# Refining a Helical Minibinder Against a Panacea Domain

The target was an antitoxin SocA-like Panacea domain-containing protein from Erysipelotrichales, and the binder was a 68-residue helical protein.

Target sequence: MEIVMGNSIIGVMLMKLERVISVNADITDVANWFLLKEDMSHKKIQKLCYYAEAWSETLLDAPICKNNEFQAWIHGPVNLKLWNIYKDYGWSLIHLQCTKSEEDSLFSKFSDSQLEILNSVWHSYGAYSADTLEAQTHSETPWQEQRGNLQMFAPCSKVISVETMKRYYGEIADEQS

Starting binder sequence: MSFLEAVLKLHEKFLEENKDNPERAEKSQEIVLEAVQAQKENADKETIDQILQAFQDLYFEVEQEDKQ

Predicted complex (target, then binder):
């Protein structure tokens, strides 16, 4: 009985190691996936994309996308590629127009597990305002750790640690199970 | 610390770090002037947030220029 249990665990671990999760999406595809749900501000899309990356690293031990780094900015985590794309919108809502074909192409870039992450992030965070999501990230260790002893409102470009994401959100996931 | 006090401290630190670049000093001063006006007008949170974002944007742009 105990030997069977040990072999089963080892088998699962070996399958996990042999199954490399393919990362076919870019950060812009993640942003567009959320924008198909509703129009939203630059600040909100940054926070949703951050949580998608953070939960993917935590639950799948893999990034959700390429260009997946977030910096600990004043208003929470910010991805630089998304910042360059959306900075001229200011606080205006971003609207994505795409055809059904473009939508299908977008979804094909994500595995079933990655789509489950995106859906879970949307259902958990999507109803909150940009300001509420910002405040949530300010209360969490991954952002705080990079801020260190910076003064209130000080700018920062330090990259948020994936290792800290996995530890922090892993504890939250364990508490919820 | 108040919003204006925080902006003034950020400005002082920015000037110290960029004292050889008058264009950068001018950009930072413009943000300070916006903050002074916002405080006088009791501006809403969105306006305050935009002023703070302008500092973050300036800081990032300067950092990228210095790496080139």
């Amino acid at each position: 009985m105990e030997i069977v249990m040990g072999n089963s665990i080892i088998g699962v671990m070996l399958m996990k190691l042999e199954r490399v999760i393919s990362v076919n999406a870019d950060i812009t595809d993640v942003a567009n996936w959320f924008l198909l749900k509703e129009d939203m501000s630059h600040k909100k899309i940054q926070k949703l994309c951050y949580y998608a990356e953070a939960w993917s690293e935590t639950l799948l031990d893999a990034p959700i996308c390429k260009n997946n780094e977030f910096q600990a900015w004043i208003h929470g985590p910010v991805n630089l590629k998304l910042w360059n794309i959306y900075k001229d919108y200011g606080w205006s809502l971003i609207h994505l127009q795409c055809t059904k074909s473009e939508e299908d192409s977008l979804f094909s870039k994500f595995s079933d597990s990655q789509l489950e992450i995106l859906n879970s992030v949307w259902h958990s965070y999507g109803a909150y305002s940009a300001d509420t999501l910002e405040a949530q990230t300010h209360s969490e260790t991954p952002w705080q750790e990079q801020r260190g002893n910076l003064q209130m409102f000080a700018p920062c470009s330090k990259v948020i640690s994936v290792e800290t994401m996995k530890r922090y959100y892993g504890e939250i996931a364990d508490e919820q199970s | 610390m108040s919003f204006l006090e925080a902006v003034l401290k950020l400005h002082e630190k920015f000037l110290e770090e960029n004292k050889d670049n008058p264009e950068r000093a001018e950009k930072s001063q413009e943000i300070v002037l916006e903050a002074v006006q916002a405080q006088k007008e009791n501006a809403d949170k969105e306006t305050i947030d935009q002023i703070l974002q302008a500092f973050q944007d300036l800081y990032f742009e300067v950092e990228q220029e210095d790496k080139q």

The site on the target combined an aromatic region (W73, H75, W83 and W91, with I74 and L80 nearby), a loop running from Q151 to S157, and the charged residues K43, D131 and E134. Binder helix 3 lay across these features, with its D49 forming a salt bridge to target K43, while helix 1 met the loop around target F153.

All structures and binding effects described here were computed, and none was measured in an experiment. Each design was built from the best one so far, called the baseline, and compared with it. Substitutions always refer to the binder.

## Design 1

The first substitutions were L10->I in helix 1 and F60->W in helix 3. L10 had rested against target F153, A154 and P155, and F60 against target W73, L80 and W83.

According to the model, the pair probably impaired recognition of the target, and the starting sequence remained the baseline. No reliable binding arrangement emerged. The branching of isoleucine or the bulk of tryptophan may have fitted poorly, but their effects could not be separated.

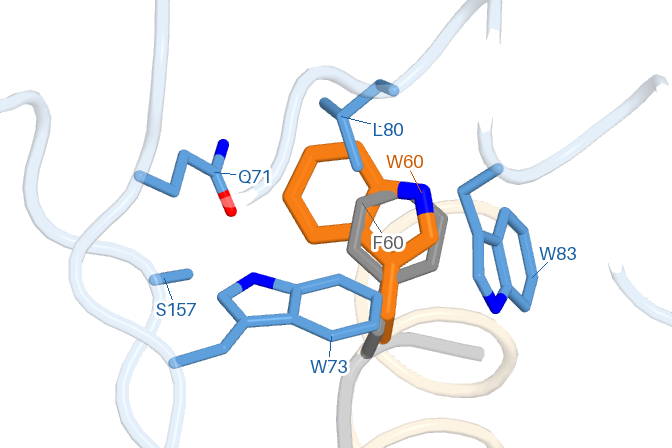
F60->W near target W73, L80 and W83, with the old side chain in gray, the new one in orange and target residues in blue. In every panel, a dashed line is a polar contact in that particular model; the description keeps to bonds found in a majority of the models.

## Design 2

Q50->M and Q56->L replaced two helix 3 amides with hydrophobic side chains. Q50 had touched target W91. Q56 had lain against target W73, I74 and P155 and hydrogen-bonded to the backbone at I74 and C156.

Next to the baseline, this variant was predicted to bind far worse, and it was discarded. The model could not place it with confidence. Leucine cannot make side-chain hydrogen bonds, a plausible cost at position 56, although methionine may also have contributed.

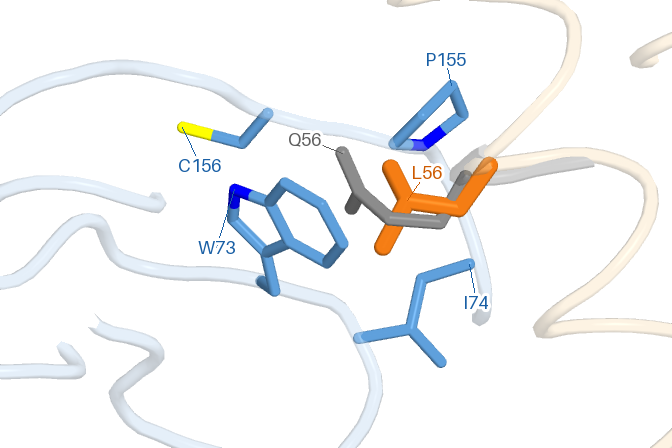
Q56->L near target W73, I74, P155 and C156, overlaid on the earlier pose.

## Design 3

Q50->N shortened the amide beside target W91, and E61->Y replaced a glutamate that only grazed target W83.

With these substitutions, modelled binding held about steady, and the baseline was kept. N50 stayed against W91 and added a hydrogen bond to it, while Y61 found no lasting partner. An extra hydrogen bond need not pay, since polar groups give up water to form one.

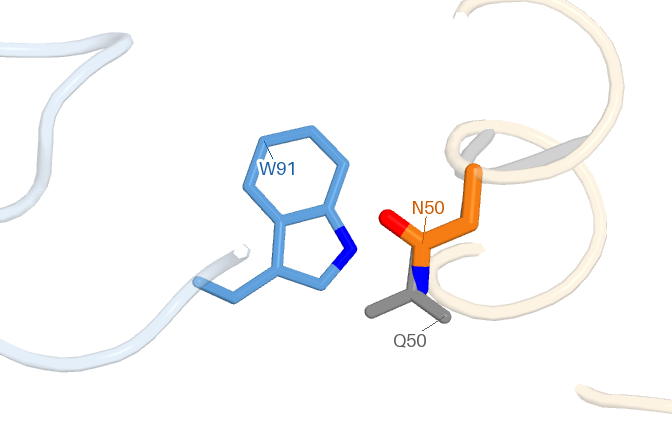
Q50->N beside target W91.

## Design 4

E46->R reversed a charge next to target W91. Q53->E introduced a charge where the glutamine had rested on target H75.

The computed effect on binding was unfavorable, and neither substitution was kept. Without a dependable structure, the cause remained uncertain. Glutamate at 53 might have been costly to shield from water, or arginine at 46 might have suited its surroundings poorly.

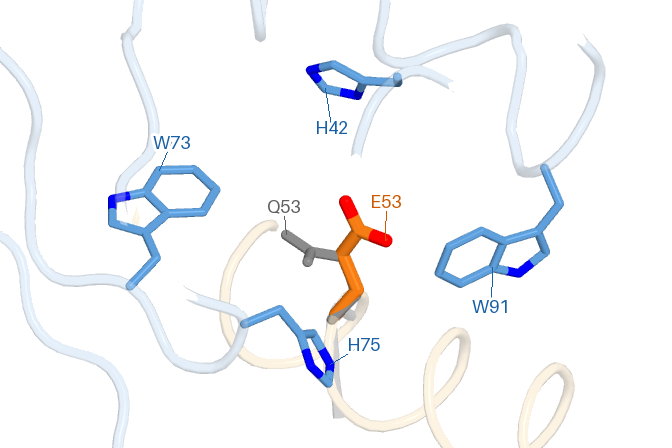
Q53->E among target H42, W73, H75 and W91.

## Design 5

E46->L and Y59->M altered opposite ends of the helix 3 contact surface. E46 had touched target W91, and Y59 had covered target P155 and C156.

The model suggested that recognition was severely impaired, so the baseline stood. No trustworthy complex was obtained. Aromatic rings stack well on proline, and losing that pairing at 59 was one possible cause.

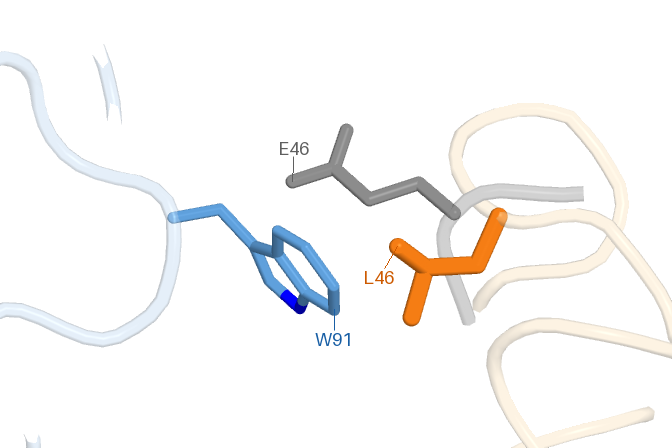
E46->L beside target W91, overlaid on the earlier pose.

## Design 6

L52->T and F60->E made two hydrophobic positions in helix 3 polar. L52 had contacted target F153, and F60 had lain against target W73, L80 and W83.

Compared with the baseline, this variant was predicted to bind far better, and it became the new baseline. T52 retained F153 and added a hydrogen bond to target H75, while E60 kept the neighbors of the phenylalanine. Binder F3 now reached target F153 and binder L10 reached target Q151, although binder E46 largely left target W91.

Threonine offers both a methyl group and a hydroxyl, which may have suited its mixed surroundings. Glutamate can likewise lay its methylenes against rings while leaving its charge in water. This design alone could not divide the credit.

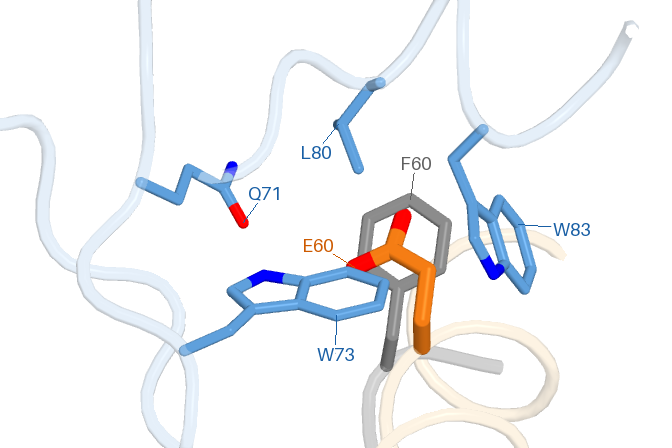
F60->E among target Q71, W73, L80 and W83.

## Design 7

Y59->L and E63->S changed two residues facing the target loop. Y59 had rested on target P155, and E63 had hydrogen-bonded to target S157.

Introducing them gave much looser predicted binding, and both were dropped. L59 still touched P155, but S63 had no stable contact, presumably because it was too short. Binder E61 moved against target W83, while binder L10 lost target Q151 and A154. Together these shifts suggested a weakened hold on the loop.

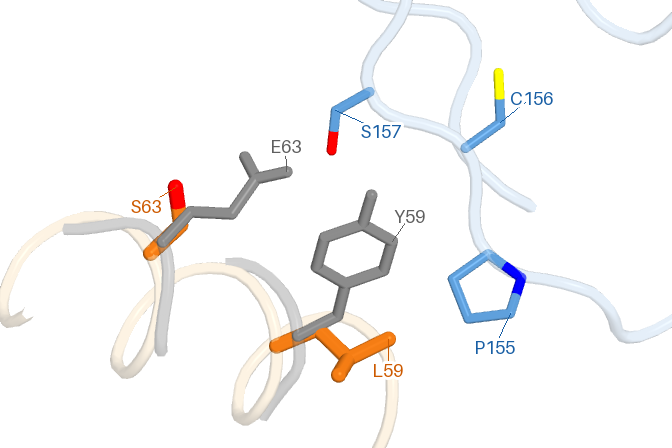
Y59->L and E63->S beside target P155, C156 and S157.

## Design 8

E46->V and D57->M exchanged two acids for hydrophobic residues. E46 now only brushed target W91, whereas D57 lay against target W83 and hydrogen-bonded to it.

The modelled effect was strongly unfavorable, leaving the baseline unchanged. The binder's position could not be established. Methionine is a poor substitute for a carboxylate as a hydrogen-bond acceptor, and valine is a weak helix former, so either could have been responsible.

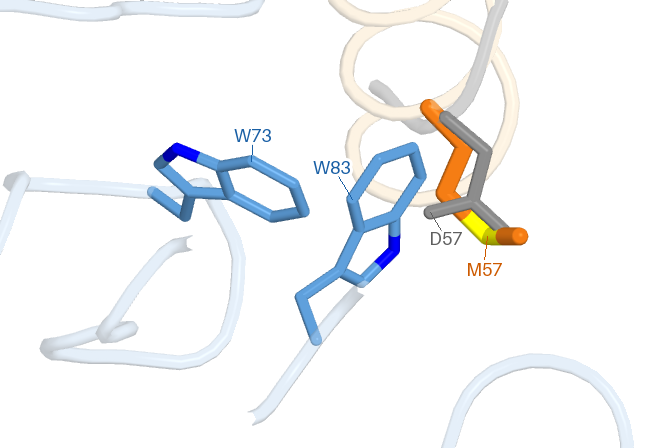
D57->M near target W73 and W83, overlaid on the earlier pose.

## Design 9

The single substitution L33->K lay in helix 2, where the leucine had no persistent contact with the target.

By the model's estimate, it probably enhanced recognition, and K33 entered the baseline. The lysine made no persistent contact either, so the interface did not explain the gain. An indirect effect on the fold or net charge of this acidic binder was conceivable.

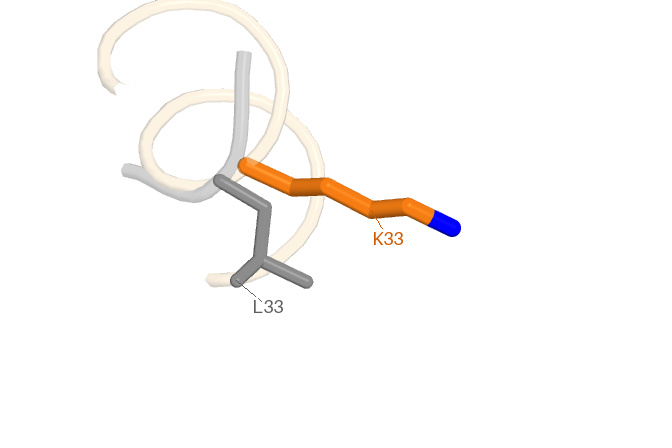
L33->K, with no target residue close enough to be drawn.

## Design 10

F55->Y added a hydroxyl to a ring that just reached target P155. E60->F restored the original residue in place of the glutamate against target W73, L80 and W83.

Relative to the baseline, the variant was expected to bind far worse and was rejected. Y55 remained marginal, F60 touched the same residues as E60, and binder Y59 gained target C156. These contacts gave no clear reason for the loss.

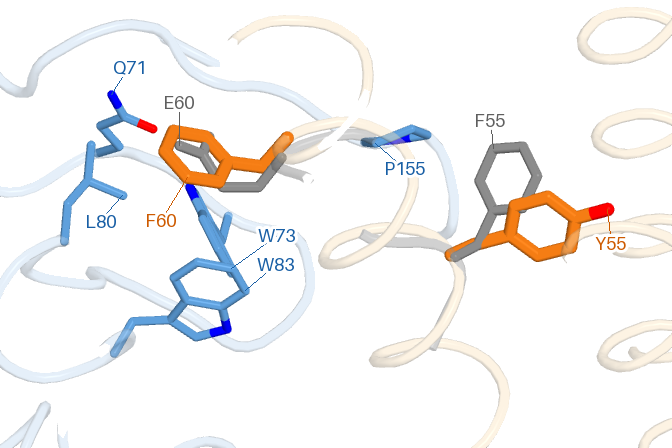
E60->F and F55->Y near target W73, L80, W83 and P155.

## Design 11

E60->F was next made alone, again replacing the glutamate beside target W73, L80 and W83.

Modelled binding became much looser, so E60 stayed. Its replacement had the same contact partners, yet this reversal was enough to cause a large loss without Y55. The result supported a real contribution from glutamate in design 6. Consistent with the tryptophan variant of design 1, this position may have favored a flexible, water-compatible side chain over a bulky ring.

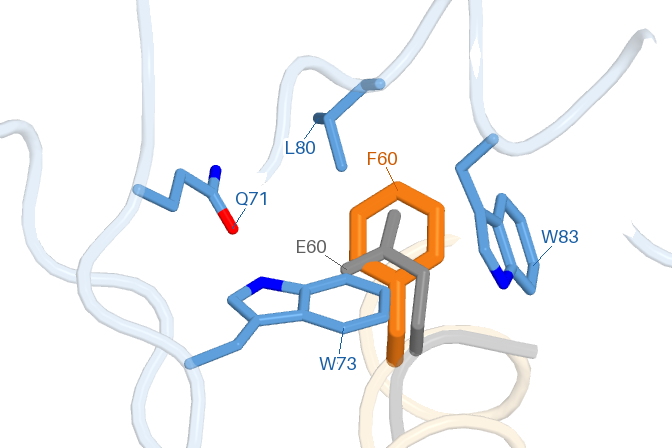
E60->F among target Q71, W73, L80 and W83.

## Design 12

D57->E lengthened the acid that touched and hydrogen-bonded to target W83. E61->I replaced another residue lying against that tryptophan.

The predicted effect on binding was favorable, and both substitutions joined the baseline. E57 preserved the hydrogen bond and also reached target W73, whereas I61 scarcely touched W83. Binder Q53 shifted from target H75 to W73, and binder D49 lost contact with target W91. The longer reach of E57 was a plausible benefit, though removing a neighboring negative charge at 61 may also have helped.

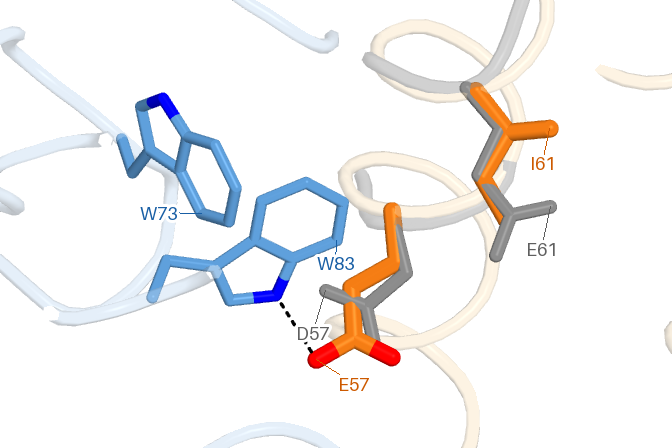
D57->E and E61->I beside target W73 and W83.

## Design 13

Q56->K replaced the amide that sat against target W73, I74 and P155 and bonded to the C156 backbone. Y59->F removed the hydroxyl from the ring on target P155.

The model indicated greatly impaired recognition, and the baseline was retained. It produced no convincing placement. Lysine was the more drastic change, putting a charge where a neutral amide had fitted, but a role for the tyrosine hydroxyl could not be excluded.

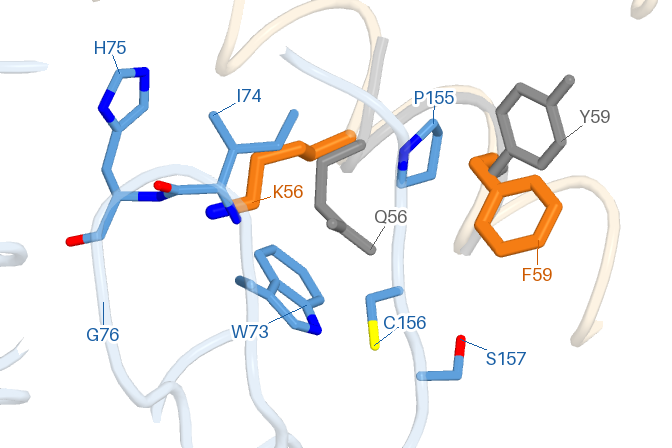
Q56->K and Y59->F near target W73, I74, P155 and C156, overlaid on the earlier pose.

## Design 14

E57->S and Y59->T shortened two side chains. E57 had engaged target W73 and W83, and Y59 had engaged target P155.

Against the baseline, this variant was computed to bind far worse, and it was set aside. The binder adopted a different pose, in which S57 hydrogen-bonded to target H75 and T59 had no regular partner. The larger side chains had probably helped to fix the register of helix 3.

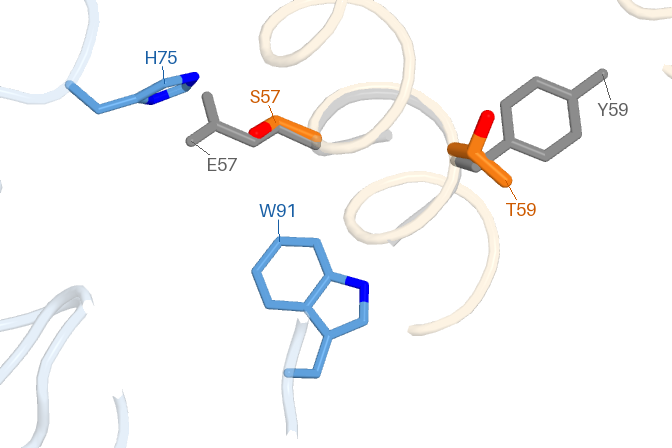
E57->S and Y59->T with target H75 and W91, the old binder overlaid on the new pose.

## Design 15

F3->W enlarged the helix 1 ring against target F153. E46->A trimmed a side chain at the fringe of target W91.

The pair brought looser predicted binding and was not carried forward. W3 still met F153, A46 remained peripheral, and binder K45 even gained a salt bridge to target E134. The contacts did not account for the decline.

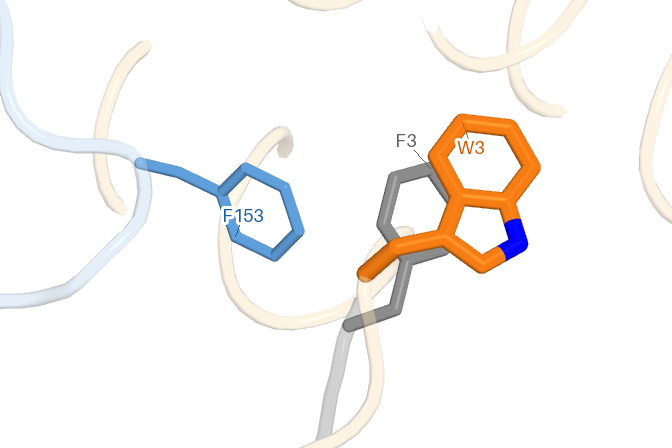
F3->W beside target F153.

## Design 16

T52->K replaced the threonine that hydrogen-bonded to target H75 and touched target F153.

The computed effect was about neutral, so T52 was kept. K52 lay against both rings without the hydrogen bond. Binder Q53 exchanged target W91 for I74 and H75, binder Q56 lost I74 but bonded to S157, and binder E60 lost W73. The threonine's hydrogen bond thus appeared replaceable, perhaps because the rearranged contacts compensated.

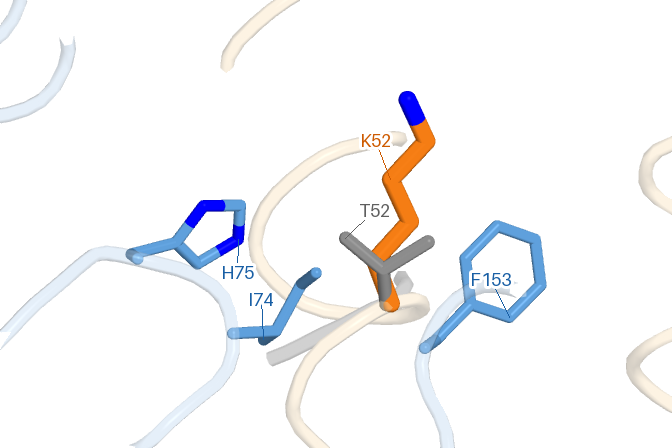
T52->K among target I74, H75 and F153.

## Design 17

Q56->E placed an acid where the amide had met target W73, I74, P155 and the C156 backbone. I61->E restored glutamate at the edge of target W83.

In the model, the pair probably impaired recognition severely, and it was rejected. E56 nevertheless kept its neighbors and was modelled with hydrogen bonds to the I74 and C156 backbone. E61 remained marginal, and binder Q53 regained target H75. Partly burying a charge at 56, or crowding acids around E57 and E60, could have imposed a cost that the contacts did not reveal.

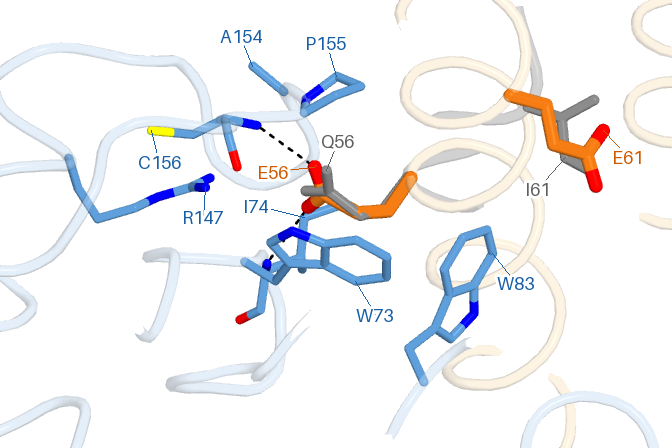
Q56->E and I61->E near target W73, I74, W83, P155 and C156.

## The resulting binder

Design 12 was the best overall, carrying L33->K, L52->T, D57->E, F60->E and E61->I. It was predicted to bind far better than the starting design, with a confidently modelled interface.

Final binder sequence: MSFLEAVLKLHEKFLEENKDNPERAEKSQEIVKEAVQAQKENADKETIDQITQAFQELYEIVEQEDKQ

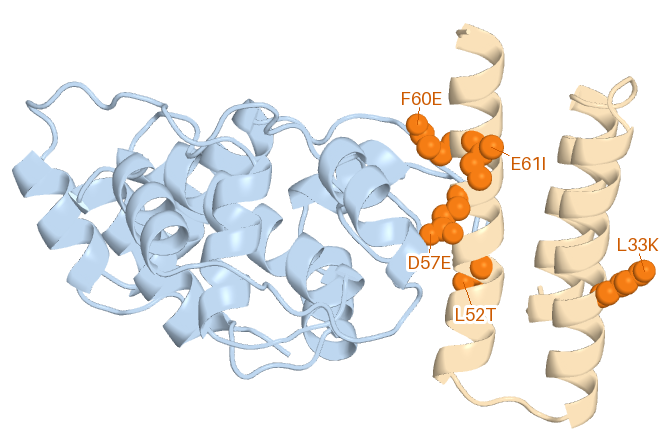
The final complex, with the target in pale blue, the binder in pale orange and side chains that differ from the start as orange spheres.

## What this target wants from a binder

The predictions favored polar side chains on helix 3 against the target's aromatic region. The clearest case was glutamate over phenylalanine at binder position 60, facing target W73, L80 and W83. Glutamate at 57 reached both tryptophans and accepted a hydrogen bond from W83. Position 52, beside target H75 and F153, accommodated threonine or lysine.

Along the target loop, the favored design kept a neutral glutamine at 56 for backbone hydrogen bonding, tyrosine at 59 on target P155, and glutamate at 63 reaching target S157. Every design altering these positions fared far worse in the model, although each contained a second substitution. Hydrophobic binder residues F3, A6 and L10 covered target F153, binder Q50 and Q53 met target W91, and the untested D49 paired with target K43.

The predictions argued against aromatic bulk at 60 and, less conclusively, against charged or hydrophobic residues at 56, a short or hydrophobic residue at 57, and replacement of Y59. They also favored lysine at 33, away from the interface, and showed that additional contacts alone were no guarantee of better predicted binding.